Mutations in a minibinder directed at a Xenia hepatic lectin-like protein

The surface covered by this 73-residue helical minibinder comprised an exposed helix, an adjoining hydrophobic patch, and loops rich in basic and aromatic side chains. It belonged to hepatic lectin-like isoform X1 from Xenia sp. Carnegie-2017. All structures and binding changes described here were computed, not measured.

Target sequence: MYKLLFLLCIVVSNFQVNEASRCPYGWTYLRQSCYYFSTTKTTGSKAILECQRMGGYLALPKNLVENNVIYRVAKRKNLQRPFIGLFRNKYNKQFYTMQHALPAFVNWYRGEPNNLGYRENCVQFFPKGKWNDEPCYRSFHYICQRNPCDF

Starting binder: PLSPEDVQQFQQLLALAKKLSKKNGGKPDPYLFSFLLYIFFDEIAYKRNKKDYNSKDYDKYYDKKDYDKDYDQ

Structure prediction before any mutation:
């Protein structure tokens, strides 16, 4: 039992094939953080819950370098337009993190955010690593982020 | 009426809002609760009323976003 709990934070340390395995199995270590690139599509609210269930949150790039590293991996894994962790407040139209903080970095695609149809309160990667607002009720892949496991 | 799956999802969203509020000094964050409720019921409404969504207007704006050739790679 404790070996299974231990494996939740470490990607099979006994095999030595994942020396940078400071992330749970199925997560990717990038720039001192762990990221999960979903294999399924879901709505925005379900994506929020899935990331939380796995001990993380929807990923939000903090700068351009992090943005492009995450996007390159998502593109290589064929995630098209995955959800990320920024959300529009319906009342004041400002974008906030799940912790209700303003983002330190944004990377909107040309002409975005446009709130097409007045229901685009979720955010996703768009081509070239830019960002697009999108309805939360549509289903896309998603990217989670969490802190690495501590030893 | 909500399906059992929808009820479970609603309860999970409420639990998340409470968890995040505890990190914010134990006070409920009205933005967080309001946002999670809004997107949840918007998703329910979409599921039940797909035919009422104007696909022509949506397709018009969506086509501009979808014509980026880099995304088609």
């Amino acid at each position: 039992m404790y070996k299974l709990l231990f494996l939740l934070c470490i990607v099979v340390s006994n095999f030595q094939v994942n020396e940078a395995s400071r992330c749970p199995y199925g997560w990717t270590y990038l720039r001192q953080s762990c990221y999960y690139f979903s294999t399924t599509k879901t709505t925005g609210s379900k994506a929020i819950l899935e990331c939380q269930r796995m001990g993380g949150y929807l990923a939000l790039p903090k700068n351009l370098v992090e943005n492009n590293v995450i996007y390159r991996v998502a593109k290589r894994k064929n995630l098209q337009r995955p959800f990320i962790g920024l959300f529009r407040n319906k009342y004041n139209k400002q974008f906030y993190t799940m912790q209700h903080a303003l983002p330190a970095f944004v990377n909107w695609y040309r002409g975005e955010p446009n709130n097409l149809g007045y229901r685009e309160n979720c955010v996703q990667f768009f081509p070239k690593g830019k960002w697009n607002d999108e309805p939360c009720y549509r289903s896309f892949h998603y990217i989670c982020q969490r802190n690495p496991c501590d030893f | 009426p909500l399906s059992p799956e929808d009820v479970q999802q609603f309860q999970q969203l409420l639990a998340l809002a409470k968890k995040l509020s505890k990190k914010n000094g134990g006070k409920p964050d009205p933005y967080l609760f309001s946002f999670l409720l809004y997107i949840f019921f918007d998703e329910i409404a979409y599921k039940r009323n797909k035919k009422d969504y104007n696909s022509k207007d949506y397709d018009k704006y969506y086509d501009k976003k979808d014509y980026d050739k880099d995304y088609d790679q």

Initially, binder helix 1 lay along target Ser45, Lys46, Leu49 and Gln52. Helix 2 crossed target Phe87 and Met98 and reached Cys136 and Tyr137, while helices 3 and 4 extended toward target Arg81 and Phe126. Each candidate was made from, and compared with, the baseline, meaning the best design up to that point.

The binder bearing tyrosine 31 to tryptophan, glutamate 43 to tyrosine, aspartate 70 to serine and tyrosine 71 to tryptophan was predicted to perform like the baseline, which was retained. Binder Trp71 spread over a wider patch, including target Leu79, Pro82 and Phe126, but position 43 lost its hydrogen bonds to target Thr43 and Ser45. Added packing may have offset lost polar contacts.

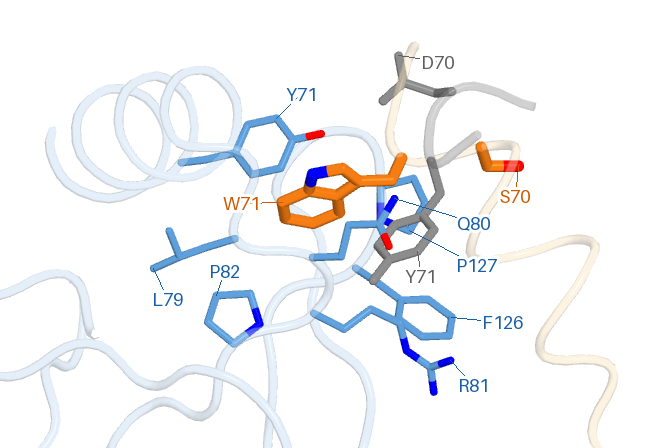
Binder tyrosine 71 to tryptophan and aspartate 70 to serine (old side chains gray, new orange) near target Leu79, Pro82 and Phe126 (blue). These views use one predicted model apiece and draw its polar contacts as dashes; some don't hold up in repeat predictions, and the text doesn't count them.

Following lysine 19 to phenylalanine, leucine 32 to phenylalanine, glutamate 43 to leucine and aspartate 70 to serine, predicted binding was greatly reduced. The binder could not be placed reliably. Leucine cannot reproduce the hydrogen bonds of binder Glu43, although the preceding candidate had tolerated their loss.

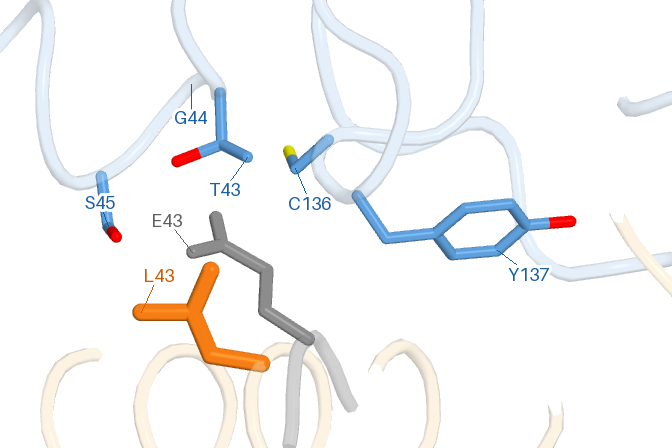
Binder glutamate 43 to leucine, superposed on the earlier pose, near target Thr43 and Ser45.

Following leucine 13 to tyrosine, tyrosine 31 to serine and aspartate 66 to serine, the binder was expected to bind less tightly. Its Tyr13 gained a hydrogen bond to the backbone of target Ser45 while its Glu43 lost one, and its Gln9 also stopped bonding to that serine. The larger ring may have crowded the site.

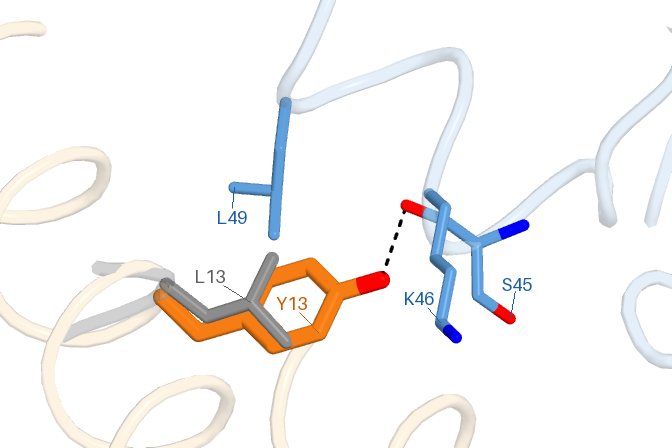
Binder leucine 13 to tyrosine beside target Ser45 and Leu49.

The binder bearing tyrosine 31 to glutamate, aspartate 42 to lysine, tyrosine 62 to phenylalanine and aspartate 70 to alanine fell far below the baseline in predicted binding. No dependable complex emerged. Binder Asp42 had formed a salt bridge with target Arg119, so lysine plausibly introduced repulsion.

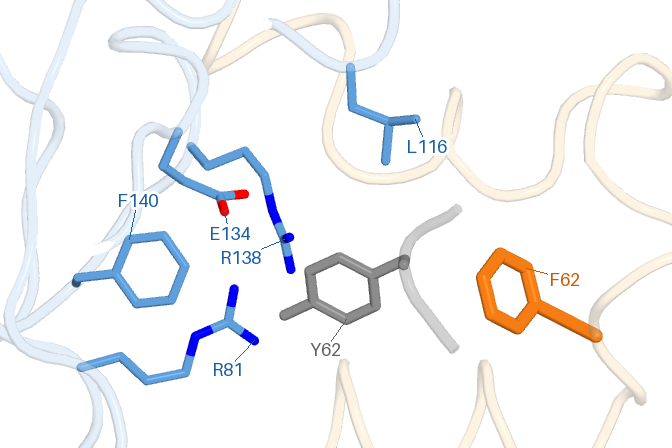
Binder tyrosine 62 to phenylalanine, superposed on the earlier pose, near target Arg81 and Arg138.

Following leucine 16 to aspartate, aspartate 29 to glutamate and glutamate 43 to tyrosine, computed binding dropped sharply. The binding geometry was uncertain. Binder Leu16 had rested against target Leu49 and Gln52, where a carboxylate would probably be costly to shield from water.

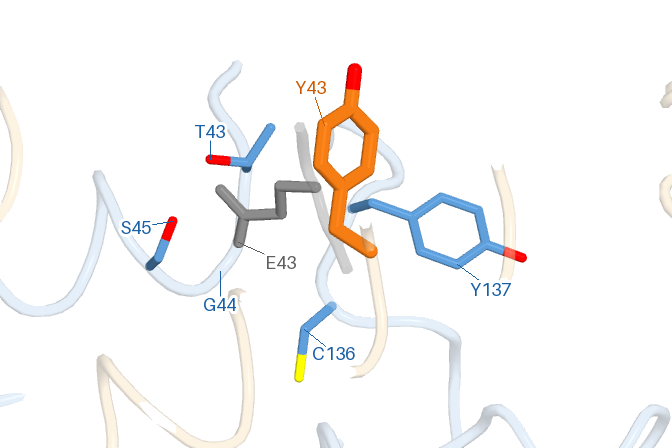
Binder glutamate 43 to tyrosine near target Thr43, Ser45 and Tyr137.

Following tyrosine 31 to glutamate, leucine 36 to phenylalanine, tyrosine 62 to leucine and aspartate 70 to alanine, the binder was predicted to bind more tightly and became the baseline. Its Leu36 had only grazed target Ile48, whereas Phe36 engaged both Ile48 and Met98. The other mutated positions all lost contact, which suggested that filling this hydrophobic patch helped, though Phe36 was not tested alone.

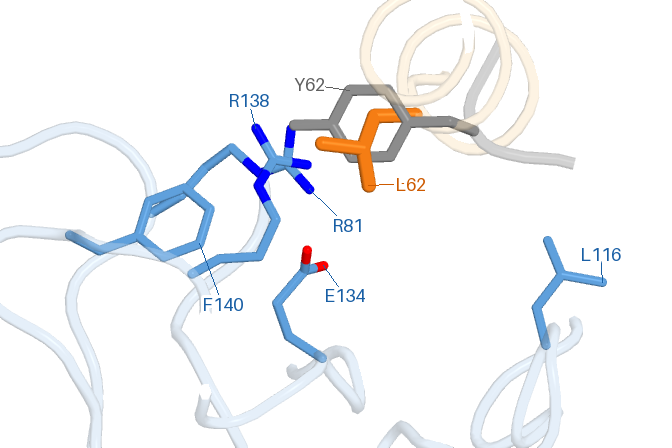
Binder tyrosine 62 to leucine near target Arg81 and Arg138.

The binder bearing glutamine 12 to tyrosine, tyrosine 38 to tryptophan, tyrosine 46 to methionine and aspartate 66 to valine was predicted to underperform the baseline severely. The first three positions kept their partners, and binder Val66 reached target Arg81 and Phe126. However, the binder moved and its Tyr53 lost a hydrogen bond to target Arg119 and contact with Tyr137, perhaps outweighing the gains.

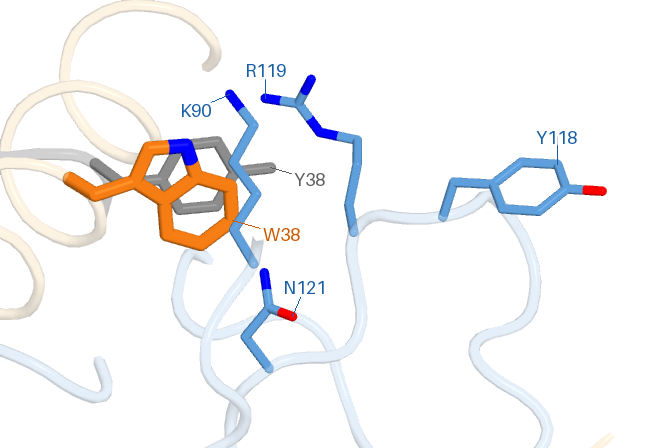
Binder tyrosine 38 to tryptophan near target Lys90 and Arg119.

Following glutamine 9 to isoleucine, asparagine 24 to glutamine and phenylalanine 35 to methionine, modelled binding was enhanced, and all three mutations were kept. Binder position 9 traded a hydrogen bond to target Ser45 for nonpolar contact with Leu49. The longer binder Gln24 hydrogen-bonded to the backbone of target Gln99, and binder Met35 stayed against target Phe87. The binder also settled differently, losing the salt bridge from its Asp42 to target Arg119.

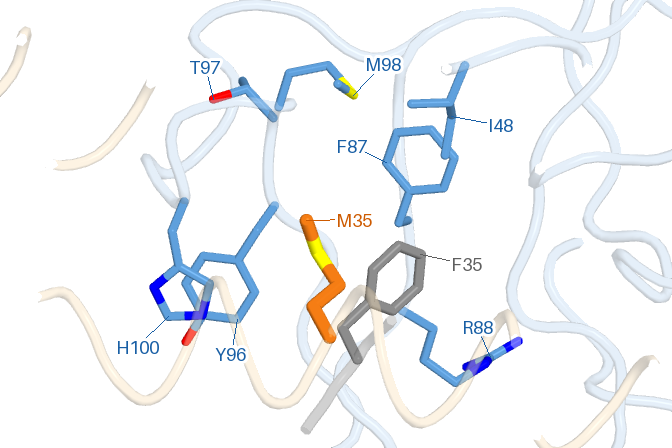
Binder phenylalanine 35 to methionine near target Phe87 and Met98.

Following glutamate 5 to tyrosine, leucine 16 to glutamine, lysine 19 to glutamine and glutamate 31 to lysine, the binder was expected to bind far less tightly. Both glutamines hydrogen-bonded to target Gln52, but position 5 exchanged its salt bridge with target Lys46 for a hydrogen bond, and position 31 lost its hydrogen bond to target His100. The new bonds apparently did not replace charge pairing and a nonpolar leucine.

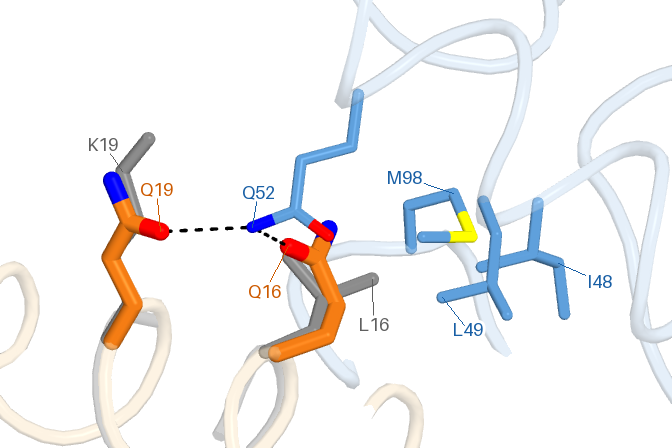
Binder leucine 16 to glutamine and lysine 19 to glutamine near target Leu49 and Gln52.

The binder bearing leucine 16 to glutamine, tyrosine 58 to leucine and lysine 65 to tyrosine trailed far behind the baseline in predicted binding. In an altered pose, its Gln16 still met target Gln52, but positions 58 and 65 disengaged. Losing their respective hydrogen bond to target Glu120 and salt bridge to target Glu112 probably contributed.

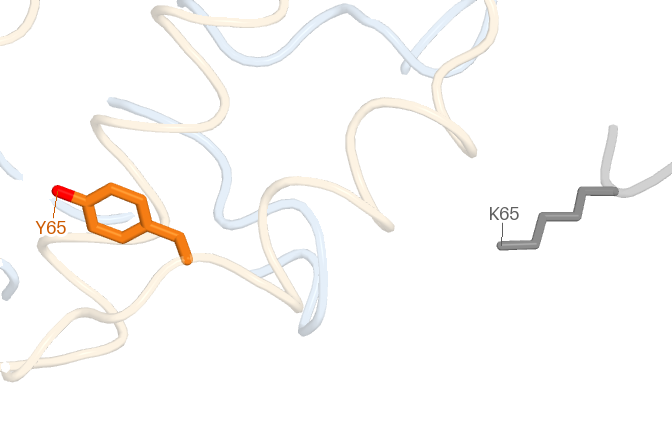
Binder lysine 65 to tyrosine, with the old binder superposed on the new pose and no target residue close enough to draw.

Following lysine 23 to glutamate, leucine 32 to isoleucine, tyrosine 38 to threonine and lysine 64 to proline, predicted binding was enhanced, giving a new baseline. Previously idle positions joined the interface: binder Glu23 hydrogen-bonded to target Tyr57, and binder Pro64 lay against target Arg81. Position 32 moved from target His100 to Gln99, while the smaller Thr38 retained target Lys90 but released Tyr91. Binder Tyr53 also regained its bond to target Arg119. Credit could not be assigned to any single mutation.

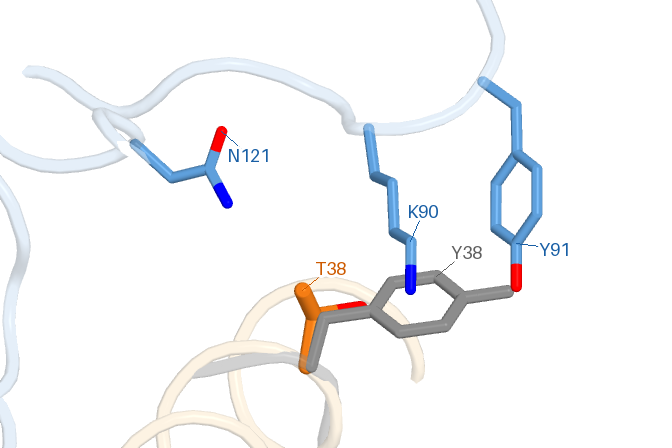
Binder tyrosine 38 to threonine near target Lys90 and Tyr91.

Following phenylalanine 10 to arginine, proline 28 to asparagine and lysine 50 to glutamate, the binder was expected to bind about as tightly as the baseline. None of these positions consistently touched the target before or after, and the mutations were not kept.

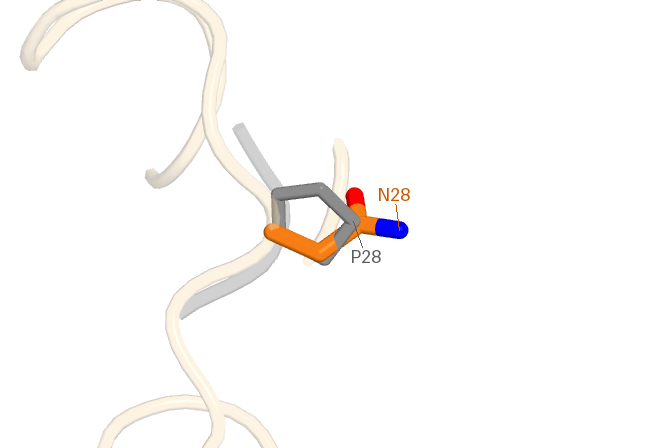
Binder proline 28 to asparagine, with no target residue close enough to draw.

The binder bearing glutamate 5 to methionine, glutamine 12 to leucine, glutamate 31 to leucine and tyrosine 71 to glutamate was predicted to underperform the baseline. Nonpolar residues at positions 5 and 31 could not sustain the salt bridge to target Lys46 or the hydrogen bond to target Asn89. The binder shifted, and position 71, lacking its ring, left target Tyr109 and Lys128.

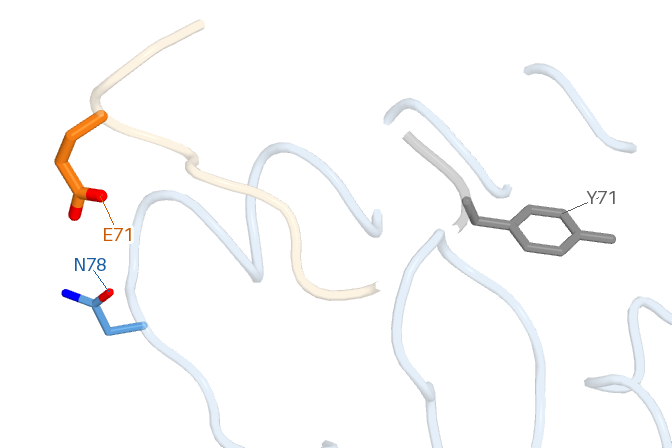
Binder tyrosine 71 to glutamate near target Asn78, with the old binder superposed on the new pose.

Following glutamate 5 to glutamine, leucine 13 to isoleucine, aspartate 29 to tyrosine and tyrosine 71 to glutamine, computed binding was reduced. Binder Ile13 still met target Leu49, but positions 5 and 71 again detached as the pose changed. Glutamine matches glutamate in size, suggesting that contact with target Lys46 depended on charge.

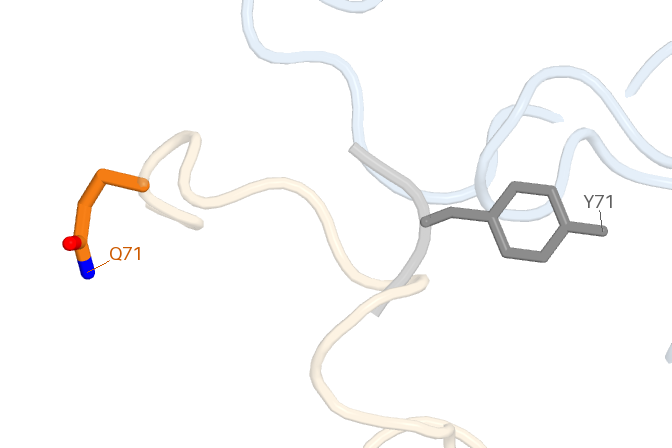
Binder tyrosine 71 to glutamine, with the old binder superposed on the new pose and no target residue close enough to draw.

Following isoleucine 44 to valine, asparagine 49 to leucine and tyrosine 67 to phenylalanine, the binder was predicted to bind about as tightly as the baseline, which stood. Positions 44 and 49 remained outside the interface. In a rearranged complex, position 67 moved from target Phe126 and Pro127 to Arg119 and Tyr137, possibly compensating as binder Tyr53 released that arginine.

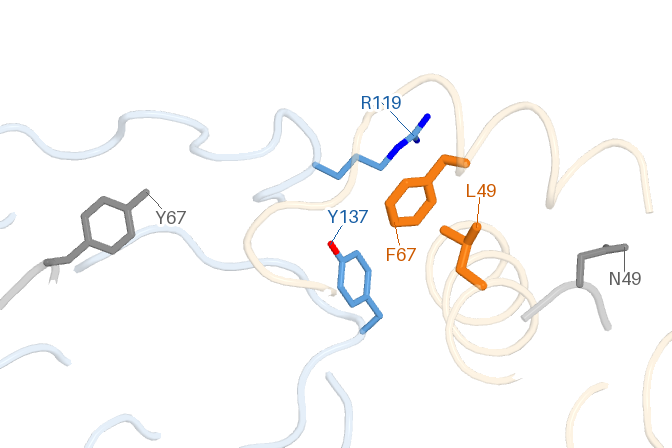
Binder tyrosine 67 to phenylalanine and asparagine 49 to leucine, with target Arg119 and Tyr137 and the old binder superposed on the new pose.

The binder bearing isoleucine 9 to glutamine, aspartate 59 to alanine, tyrosine 67 to phenylalanine and aspartate 68 to glutamate fell short of the baseline in modelled binding. Its Gln9 recovered the hydrogen bond to target Ser45. However, alanine removed a salt bridge to target Arg138, and positions 67 and 68 left target Pro127 as the binder moved, probably loosening its C-terminal hold.

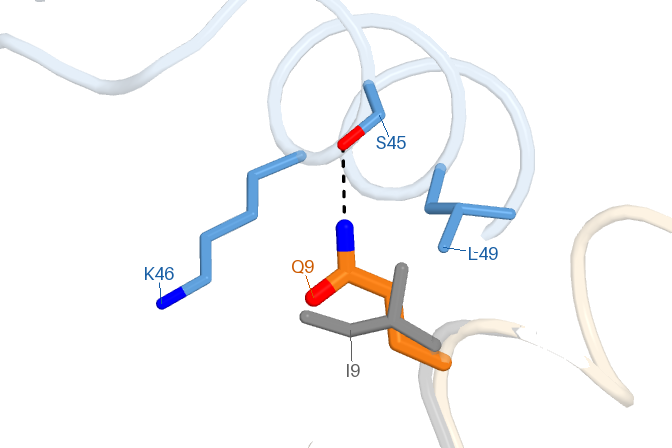
Binder isoleucine 9 to glutamine near target Ser45, Lys46 and Leu49.

Following isoleucine 9 to threonine, glutamate 23 to glutamine, glutamate 31 to proline and aspartate 42 to glutamate, predicted binding weakened. The smaller binder Thr9 no longer reached target Leu49, and hydrogen bonds to target Tyr57 and Asn89 disappeared. New salt bridges from binder Glu42 to target Lys90 and Arg119 apparently did not compensate.

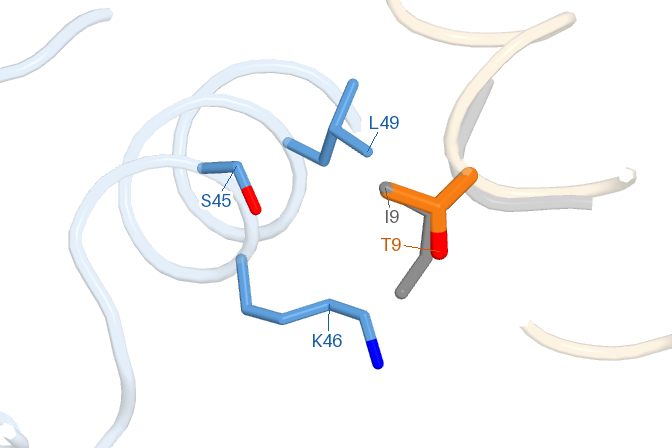
Binder isoleucine 9 to threonine near target Lys46 and Leu49.

Following leucine 20 to methionine, isoleucine 32 to leucine, isoleucine 39 to leucine and aspartate 68 to threonine, the binder was expected to bind much less tightly. It changed position, and its residues 20, 39 and 68 lost target Tyr57, Ser45 and Pro127, respectively. Three mutations preserved hydrophobicity, so side-chain shape may have mattered.

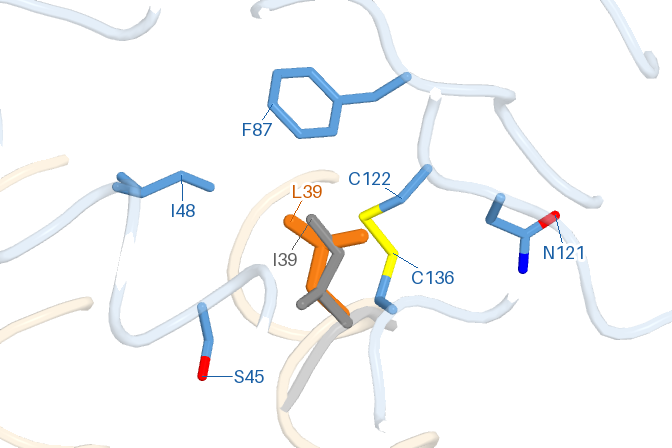
Binder isoleucine 39 to leucine near target Ser45, Phe87 and Cys136.

The binder bearing leucine 20 to alanine, isoleucine 39 to valine, aspartate 42 to glutamate and aspartate 72 to proline was predicted to underperform the baseline by a wide margin. Its Val39 made broader contact and its Glu42 kept a hydrogen bond to target Asn121. Likelier causes were the short Ala20, which lost target Tyr57 and Met98, and Pro72, which abolished a salt bridge with target Lys75.

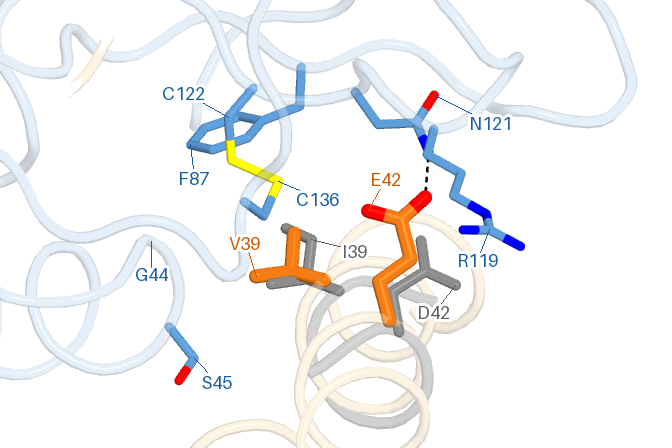
Binder isoleucine 39 to valine and aspartate 42 to glutamate near target Phe87, Asn121 and Cys136.

The best design overall was the candidate that introduced Glu23, Ile32, Thr38 and Pro64, having inherited Glu31, Phe36, Leu62 and Ala70 and then Ile9, Gln24 and Met35. Its interface was modelled with confidence, and its predicted binding far exceeded that of the starting binder.

Final binder: PLSPEDVQIFQQLLALAKKLSKEQGGKPDPEIFSMFLTIFFDEIAYKRNKKDYNSKDYDKYLDPKDYDKAYDQ

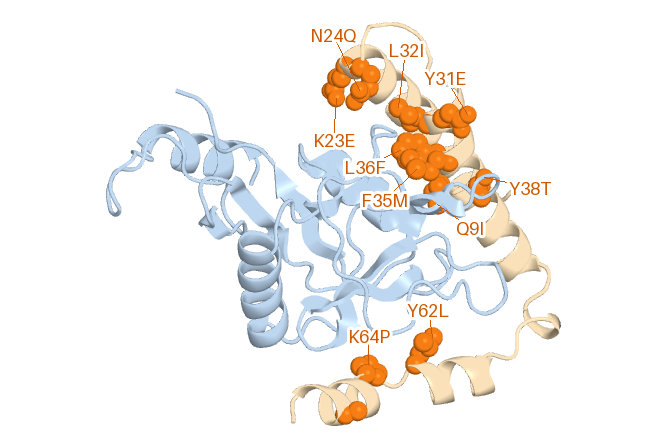
The final complex, with the target pale blue, the binder pale orange and side chains differing from the start as orange spheres.

Because mutations came in groups, preferences at single positions remained inferences. The predictions favored a nonpolar center: binder Ile9 and Leu13 against target Leu49, and binder Leu16, Leu20, Met35, Phe36 and Ile39 across target Ile48, Phe87 and Met98. Around it they favored acidic side chains, pairing binder Glu5, Asp59 and Asp72 with target Lys46, Arg138 and Lys75, and hydrogen-bonding binder Glu23, Glu31, Asp42 and Glu43 to target Tyr57, Asn89, Asn121 and Ser45, respectively. Aromatic residues completed the interface, with binder Tyr53 against target Arg119 and Tyr137, and binder Tyr71 against target Tyr109 and Lys128. In the binder, the predictions argued against polar residues at position 16, shortening Leu20, neutralizing Glu5, placing a positive charge at position 42 and removing the ring at position 71.